Mutating a Minibinder Against a Bacterial DUF4065 Protein

The target was a bacterial DUF4065 domain-containing protein, or possibly one domain of it: MTYTAVDIAKYIVSYCSGKHRPVSNLKLQKMLYYTWIDYYKKTGTALFFNEICAWQLGPVVPDAYYEFCSYAGTPIIRTYDVELSSGDTAIINKIIEDYIPIPASTLVNRSHRKGGPWDTVYQDGLGNRGIIPFSLIKDMECVGTC

The starting design was a helical minibinder of 77 residues: GEEMSEEDFELIFALQALADLAVIIARTSDDPEREEYKARFKQRLEEAREKAKKRGDNHEKQELFSKLLEAFREHFQ

The binder's first helix lay across a site formed by target helices and loops. Its early turns met target P103 to V108, its middle met target L26, L57 and Y65, and its later turns reached target S70. The second helix touched target S70 to T74. All structures and binding outcomes described here were computed, not measured. Each design was made from the baseline, the best sequence so far, and its mutations were kept only if it did better.

Consider E10L, in the first helix, where the glutamate hydrogen-bonded to target S24 and rested against target L26. Relative to the baseline, predicted affinity was lowered, and no reliable bound structure emerged. Leucine cannot make that side-chain hydrogen bond, which probably mattered.

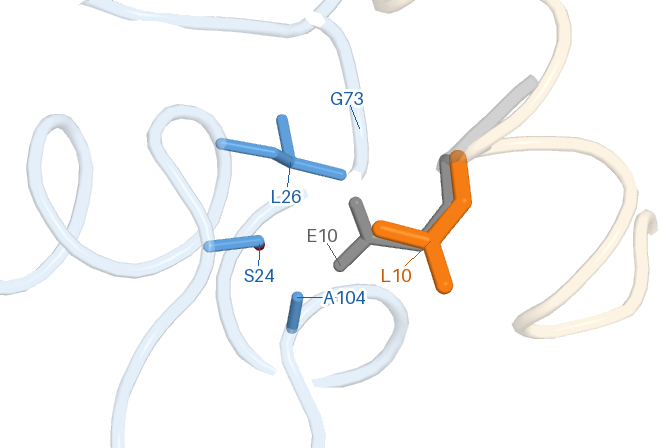
E10L near target S24, L26 and G73, with the old side chain in gray, the new one in orange and target residues in blue. In every panel, a dashed line is a polar contact in that particular model; a bond that most other predictions lack is treated as absent in the text.

D20E lengthened an aspartate that hydrogen-bonded to target Y65, lay against Y65 and Y66, and formed a salt bridge with target R129. It was worth a look because it greatly impaired predicted binding, leaving the binder's placement uncertain. Since the charge was unchanged, the extra methylene probably put the carboxylate in an unsuitable position.

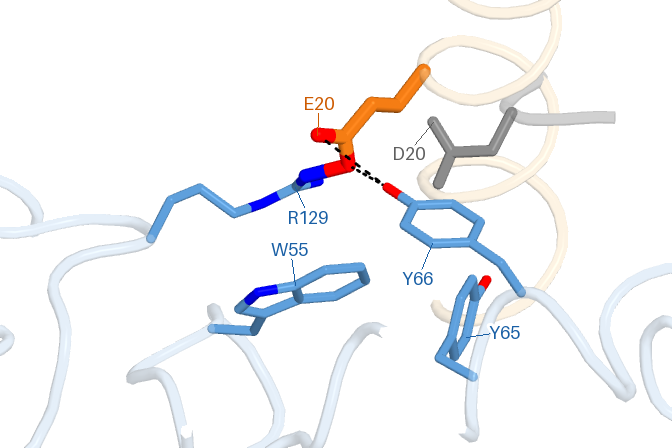
D20E with target W55, Y65, Y66 and R129.

E3P/E6S/L18F altered a loop residue that grazed target N109, a leucine against target A72, and binder E6, which hydrogen-bonded to target S105 and the backbone of A104 and S105. Placed in the baseline, the set shifted predicted binding very unfavorably and gave no dependable complex. Serine may have been too short to replace E6, although the other mutations could also have been responsible.

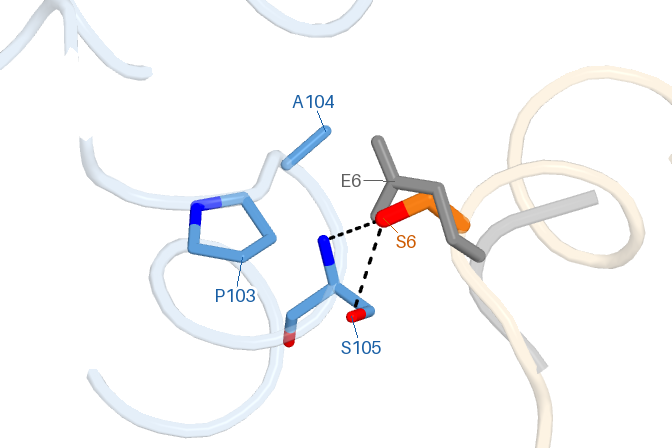
E6S with target P103, A104 and S105.

F9V/E10T/A17K/L18K changed E10 and L18 along with F9, which touched target L57, S105 and V108, and A17, which sat against target Y65 and C69. Engineered into the baseline, these mutations sharply loosened predicted binding, and no convincing arrangement was found. Shrinking the phenylalanine and forcing long, charged lysines into close contacts were both plausible causes.

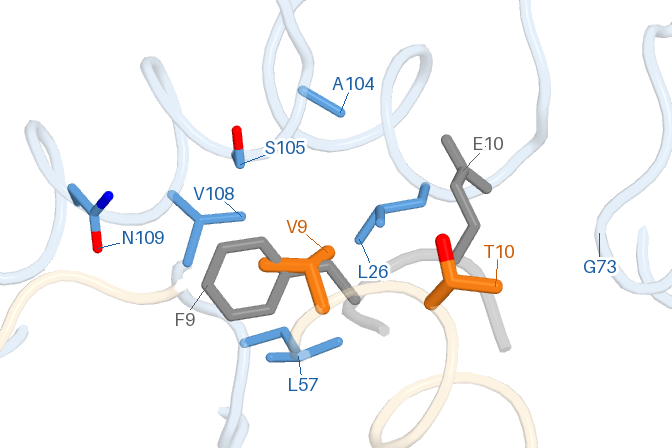
F9V/E10T with target L26, L57, G73 and V108.

Consider L21F, at a leucine lying against target C69 and S70. Predicted affinity was raised, and this design became the baseline. The phenylalanine kept only the S70 contact, and binder D20 lost its salt bridge to target R129. A flat ring may have suited this surface, but the contacts alone did not explain the gain.

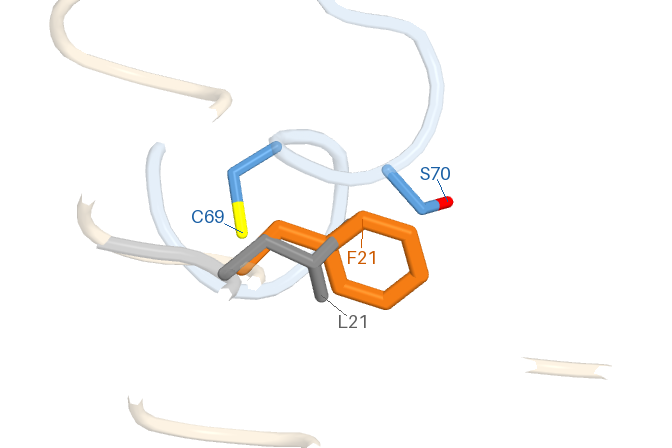
L21F with target C69 and S70.

A26I, at a first-helix alanine with no lasting target contact, was notable because it impaired predicted binding. The isoleucine made no lasting contact either. Its branched bulk may have disturbed the binder's own packing.

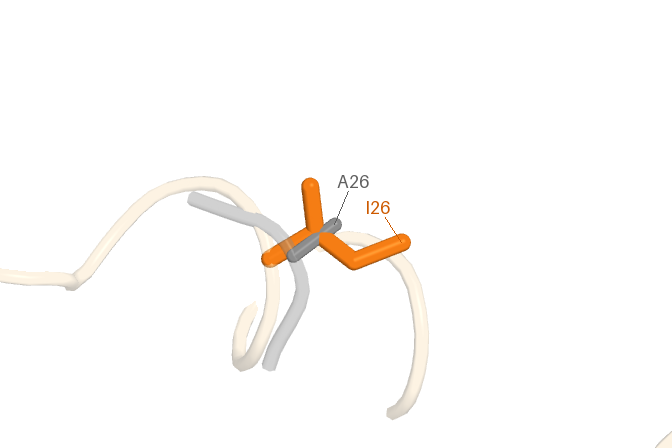
A26I, with no target residue near enough to show.

E6D/F13L/A14L/I24S shortened E6 and replaced F13, which nestled among target N25, L26, Q29, L57, V60 and Y65. It also changed A14, against target A72, and I24, which brushed target Y66 and C69. In the baseline, the set shifted predicted binding strongly for the worse, with no trustworthy docking. Leucine may have underfilled the phenylalanine's pocket or crowded the alanine's place, but neither was tested alone.

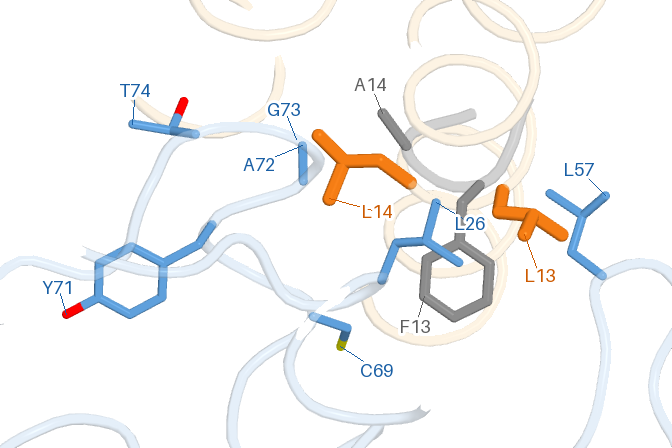
F13L/A14L, overlaid on the earlier design's pose, with target L26, L57, C69 and A72.

Q16S shortened a glutamine that, in this baseline, had a hydrogen bond to target R129 and a backbone hydrogen bond to target Y65. The mutation loosened predicted binding. Serine retained the backbone bond but lost the one to R129, presumably for lack of reach.

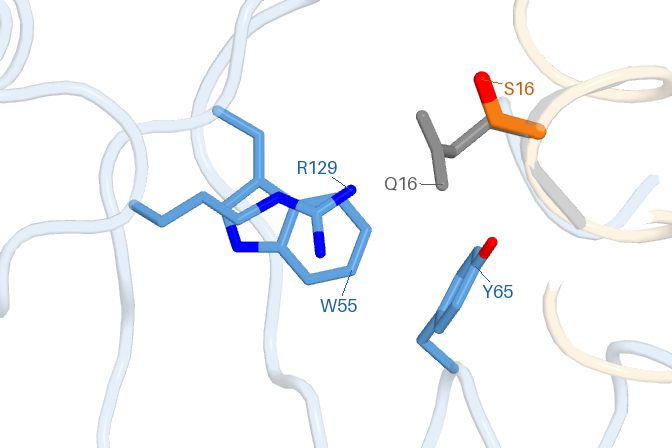
Q16S with target W55, Y65 and R129.

Consider E6N/A17G/Y37K/A71L. Binder E6 met target P103 to S105 and A17 met target Y65 and C69, while Y37 and A71, in the second and third helices, had no persistent target contact. Predicted affinity rose, and all four mutations entered the baseline. N6 kept the hydrogen bonds to target A104 and S105, showing that a neutral amide could make them. G17 kept its backbone bond to Y65 but gave up the packing, and binder F9 gained contact with target N109. K37 and L71 stayed out of the interface. A closer seating of the helix was possible, but no single mutation could be credited.

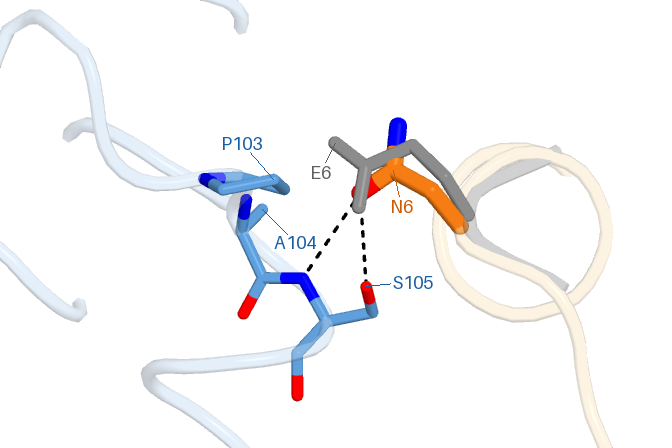
E6N with target P103, A104 and S105.

S5T/N6E/D8Q/H59P restored glutamate at the position bonded to target A104 and S105. Binder S5 only skimmed S105, and D8 and H59 had no stable target contact. The design merited attention because it severely impaired predicted binding. E6 still made the hydrogen bonds and binder D20 regained its salt bridge, while F9 lost target N109 and R44 lost target A72. These shifts hardly explained so large a drop, and proline may have disrupted the third helix.

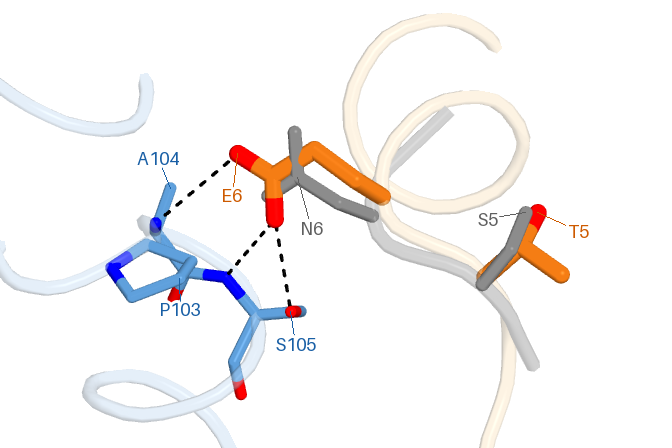
S5T/N6E with target P103, A104 and S105.

I12Q/F13I/E47V changed an isoleucine against target L57, the pocket-filling F13, and a second-helix glutamate that just reached target T74. Placed in the baseline, it shifted predicted binding far downward, and the complex could not be modelled with confidence. A polar amide and a smaller, branched side chain probably matched the hydrophobic surface around L57 poorly.

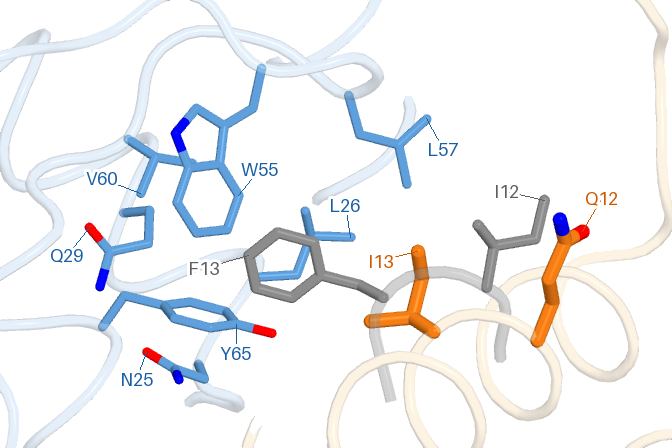
I12Q/F13I with target L26, Q29, L57, V60 and Y65.

F9Y/E10V/F13Y/D20I added hydroxyls to the rings flanking target L57 and removed the carboxylates bonded to target S24 and Y65. Together, the mutations greatly loosened predicted binding, and no credible binding mode remained. Losing those hydrogen bonds and burying polar hydroxyls could each have contributed.

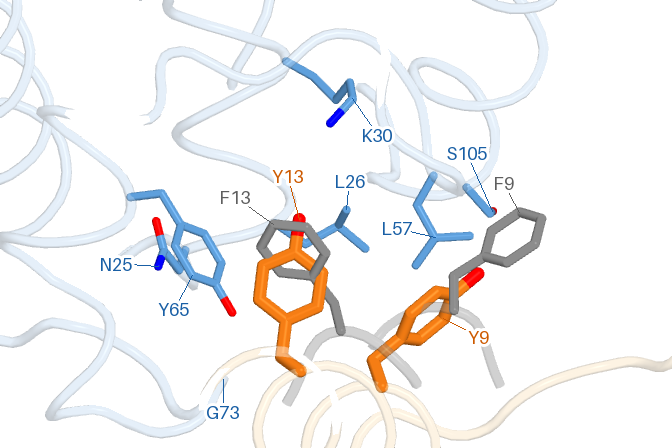
F9Y/F13Y with target N25, L26, L57, Y65 and S105.

Consider F9Y/E10L/L18W, at residues whose partners included target V108, S24 and A72, respectively. Predicted affinity was much lower. Y9 touched target L26, L57 and S105 but lost V108 and N109. L10 lay against target L26 and G73 without the S24 bond, and W18 made no consistent contact. Binder N6 also lost its hydrogen bonds, suggesting that the start of the helix had shifted, a cost that the return of the D20 salt bridge did not offset.

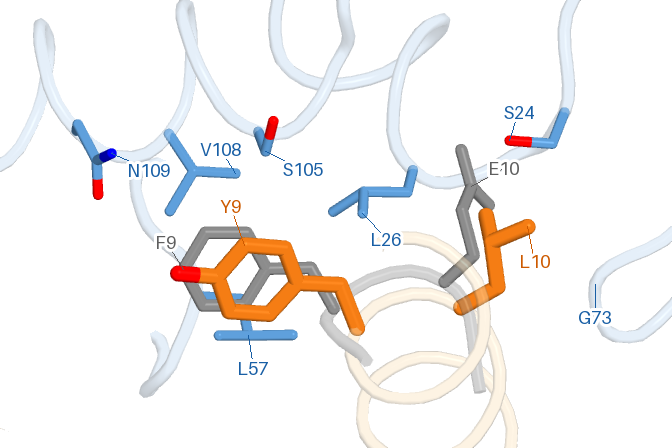
F9Y/E10L with target S24, L26, L57, S105 and V108.

E10R/D20Y/R44G replaced the acids bonded to target S24 and Y65, and a second-helix arginine lying along target Y71, A72 and T74. It was instructive because it badly impaired predicted binding despite forming new contacts. R10 hydrogen-bonded to the backbone of target G73, and Y20 bonded to target R129 while touching W55 and Y66. However, both original hydrogen bonds were gone, G44 scarcely met the target, and binder N6 lost its bond to target A104. The new interactions apparently could not replace the old.

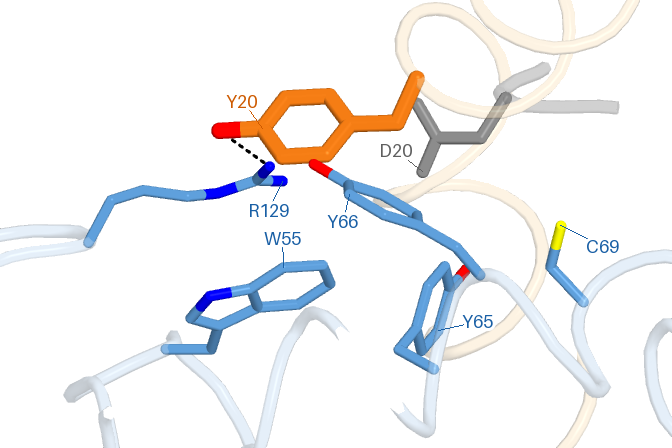
D20Y with target W55, Y65, Y66 and R129.

F9M/E60Q/L69Q changed the phenylalanine against target L57, S105, V108 and N109, plus two third-helix residues without sustained target contact. Placed in the baseline, the set favorably shifted predicted binding, and all three mutations were carried forward. M9 held every contact except N109, Q60 gained a hydrogen bond to target Q56, and Q69 stayed clear of the target. The flexible methionine, the new bond, or both may have helped.

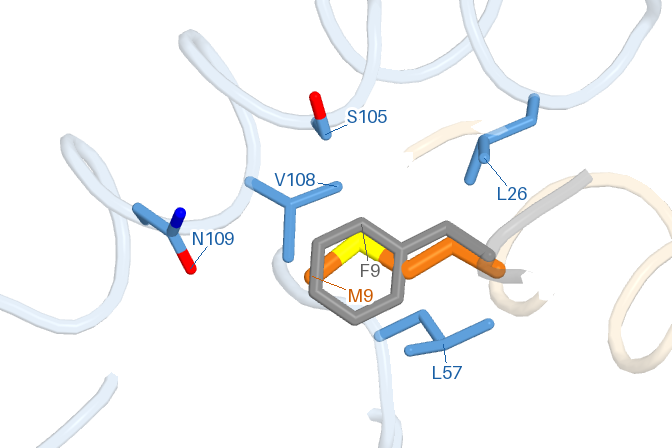
F9M with target L57, S105, V108 and N109.

L18H/R40L/E47Q changed the leucine against target A72, an arginine now only grazing target S70, and a glutamate now hydrogen-bonded to target T74. Engineered into the baseline, it markedly loosened predicted binding. L40 found target Y71, but H18 and Q47 both lost hold of the target. Backbone bonds along the first helix rearranged and binder D20 lost its bond to target Y65, suggesting that the helix had slipped.

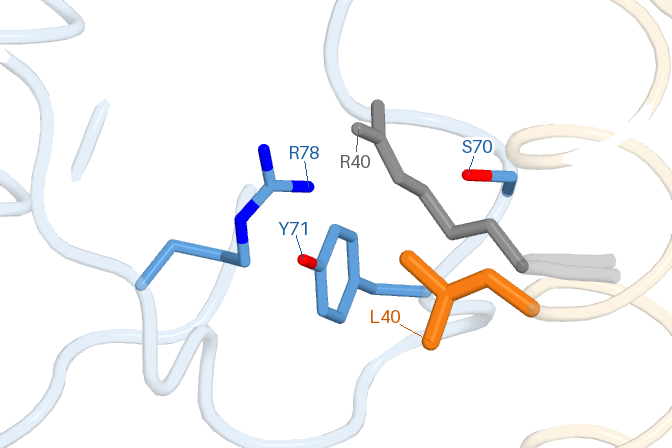
R40L, with the old binder overlaid on the new pose, near target S70, Y71 and R78.

Consider E10T/L18I/R40K, at residues that bonded to target S24, rested on A72 and brushed S70, respectively. Predicted affinity fell steeply. I18 and K40 kept much the same contacts as their predecessors, whereas T10 only skirted target S24, L26 and G73. The lost S24 bond was the likeliest cause, in keeping with E10L.

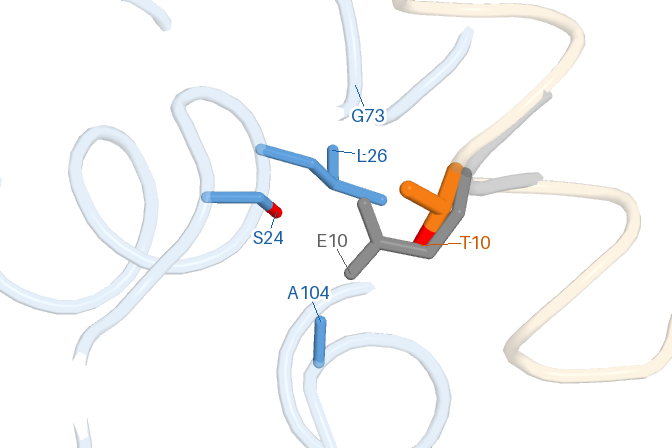
E10T with target S24, L26, G73 and A104.

N6E/Q60E/E63R replaced the amide bonded to target A104 and S105, the amide bonded to target Q56, and a third-helix glutamate outside the interface. It deserved a look because it impaired predicted binding. E6 kept the hydrogen bonds and added packing on target P103 and A104, while R63 made no enduring contact. E60 lost the Q56 bond, a plausible but unproven explanation.

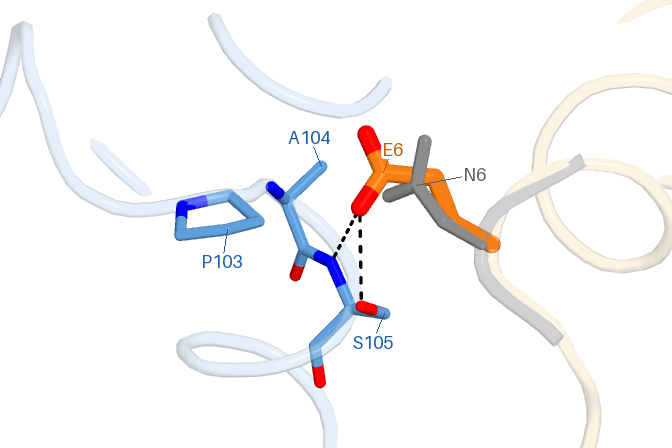
N6E with target P103, A104 and S105.

The best design overall was the one completed by F9M/E60Q/L69Q, which also carried L21F and E6N/A17G/Y37K/A71L. It was predicted to bind far better than the starting design, through a confidently modelled interface.

Its sequence was: GEEMSNEDMELIFALQGLADFAVIIARTSDDPEREEKKARFKQRLEEAREKAKKRGDNHQKQELFSKLQELFREHFQ

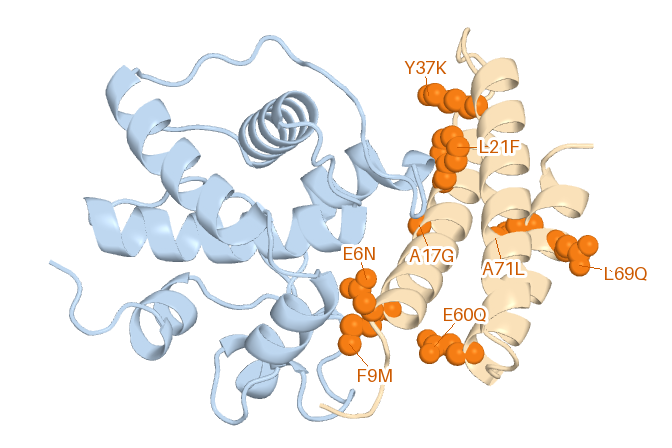
The final complex, with the target in pale blue, the binder in pale orange and side chains that differ from the start as orange spheres.

Against this target, the predictions favored a first helix with a hydrophobic center and precisely placed polar groups. The center comprised binder F13 in the pocket bounded by target L26, L57, V60 and Y65, with M9 and I12 also covering L57. Small residues at binder positions 14 and 17 and leucine at 18 accompanied the best predictions, though these preferences, like those in the center, rested on grouped mutations. Single mutations gave firmer support to E10 for target S24, the short acid D20 for target Y65, glutamine over serine at 16, and phenylalanine over leucine at 21 for target S70. Binder N6 bonded to target A104 and S105, R44 and E47 engaged target Y71, A72 and T74, and Q60 reached target Q56.

The predictions disfavored replacing E10, lengthening D20 or enlarging A26 to isoleucine, and every design that altered F13 or L18 fared much worse. The salt bridge to target R129 appeared dispensable, and new contacts were no guarantee of better predicted binding when established hydrogen bonds were lost.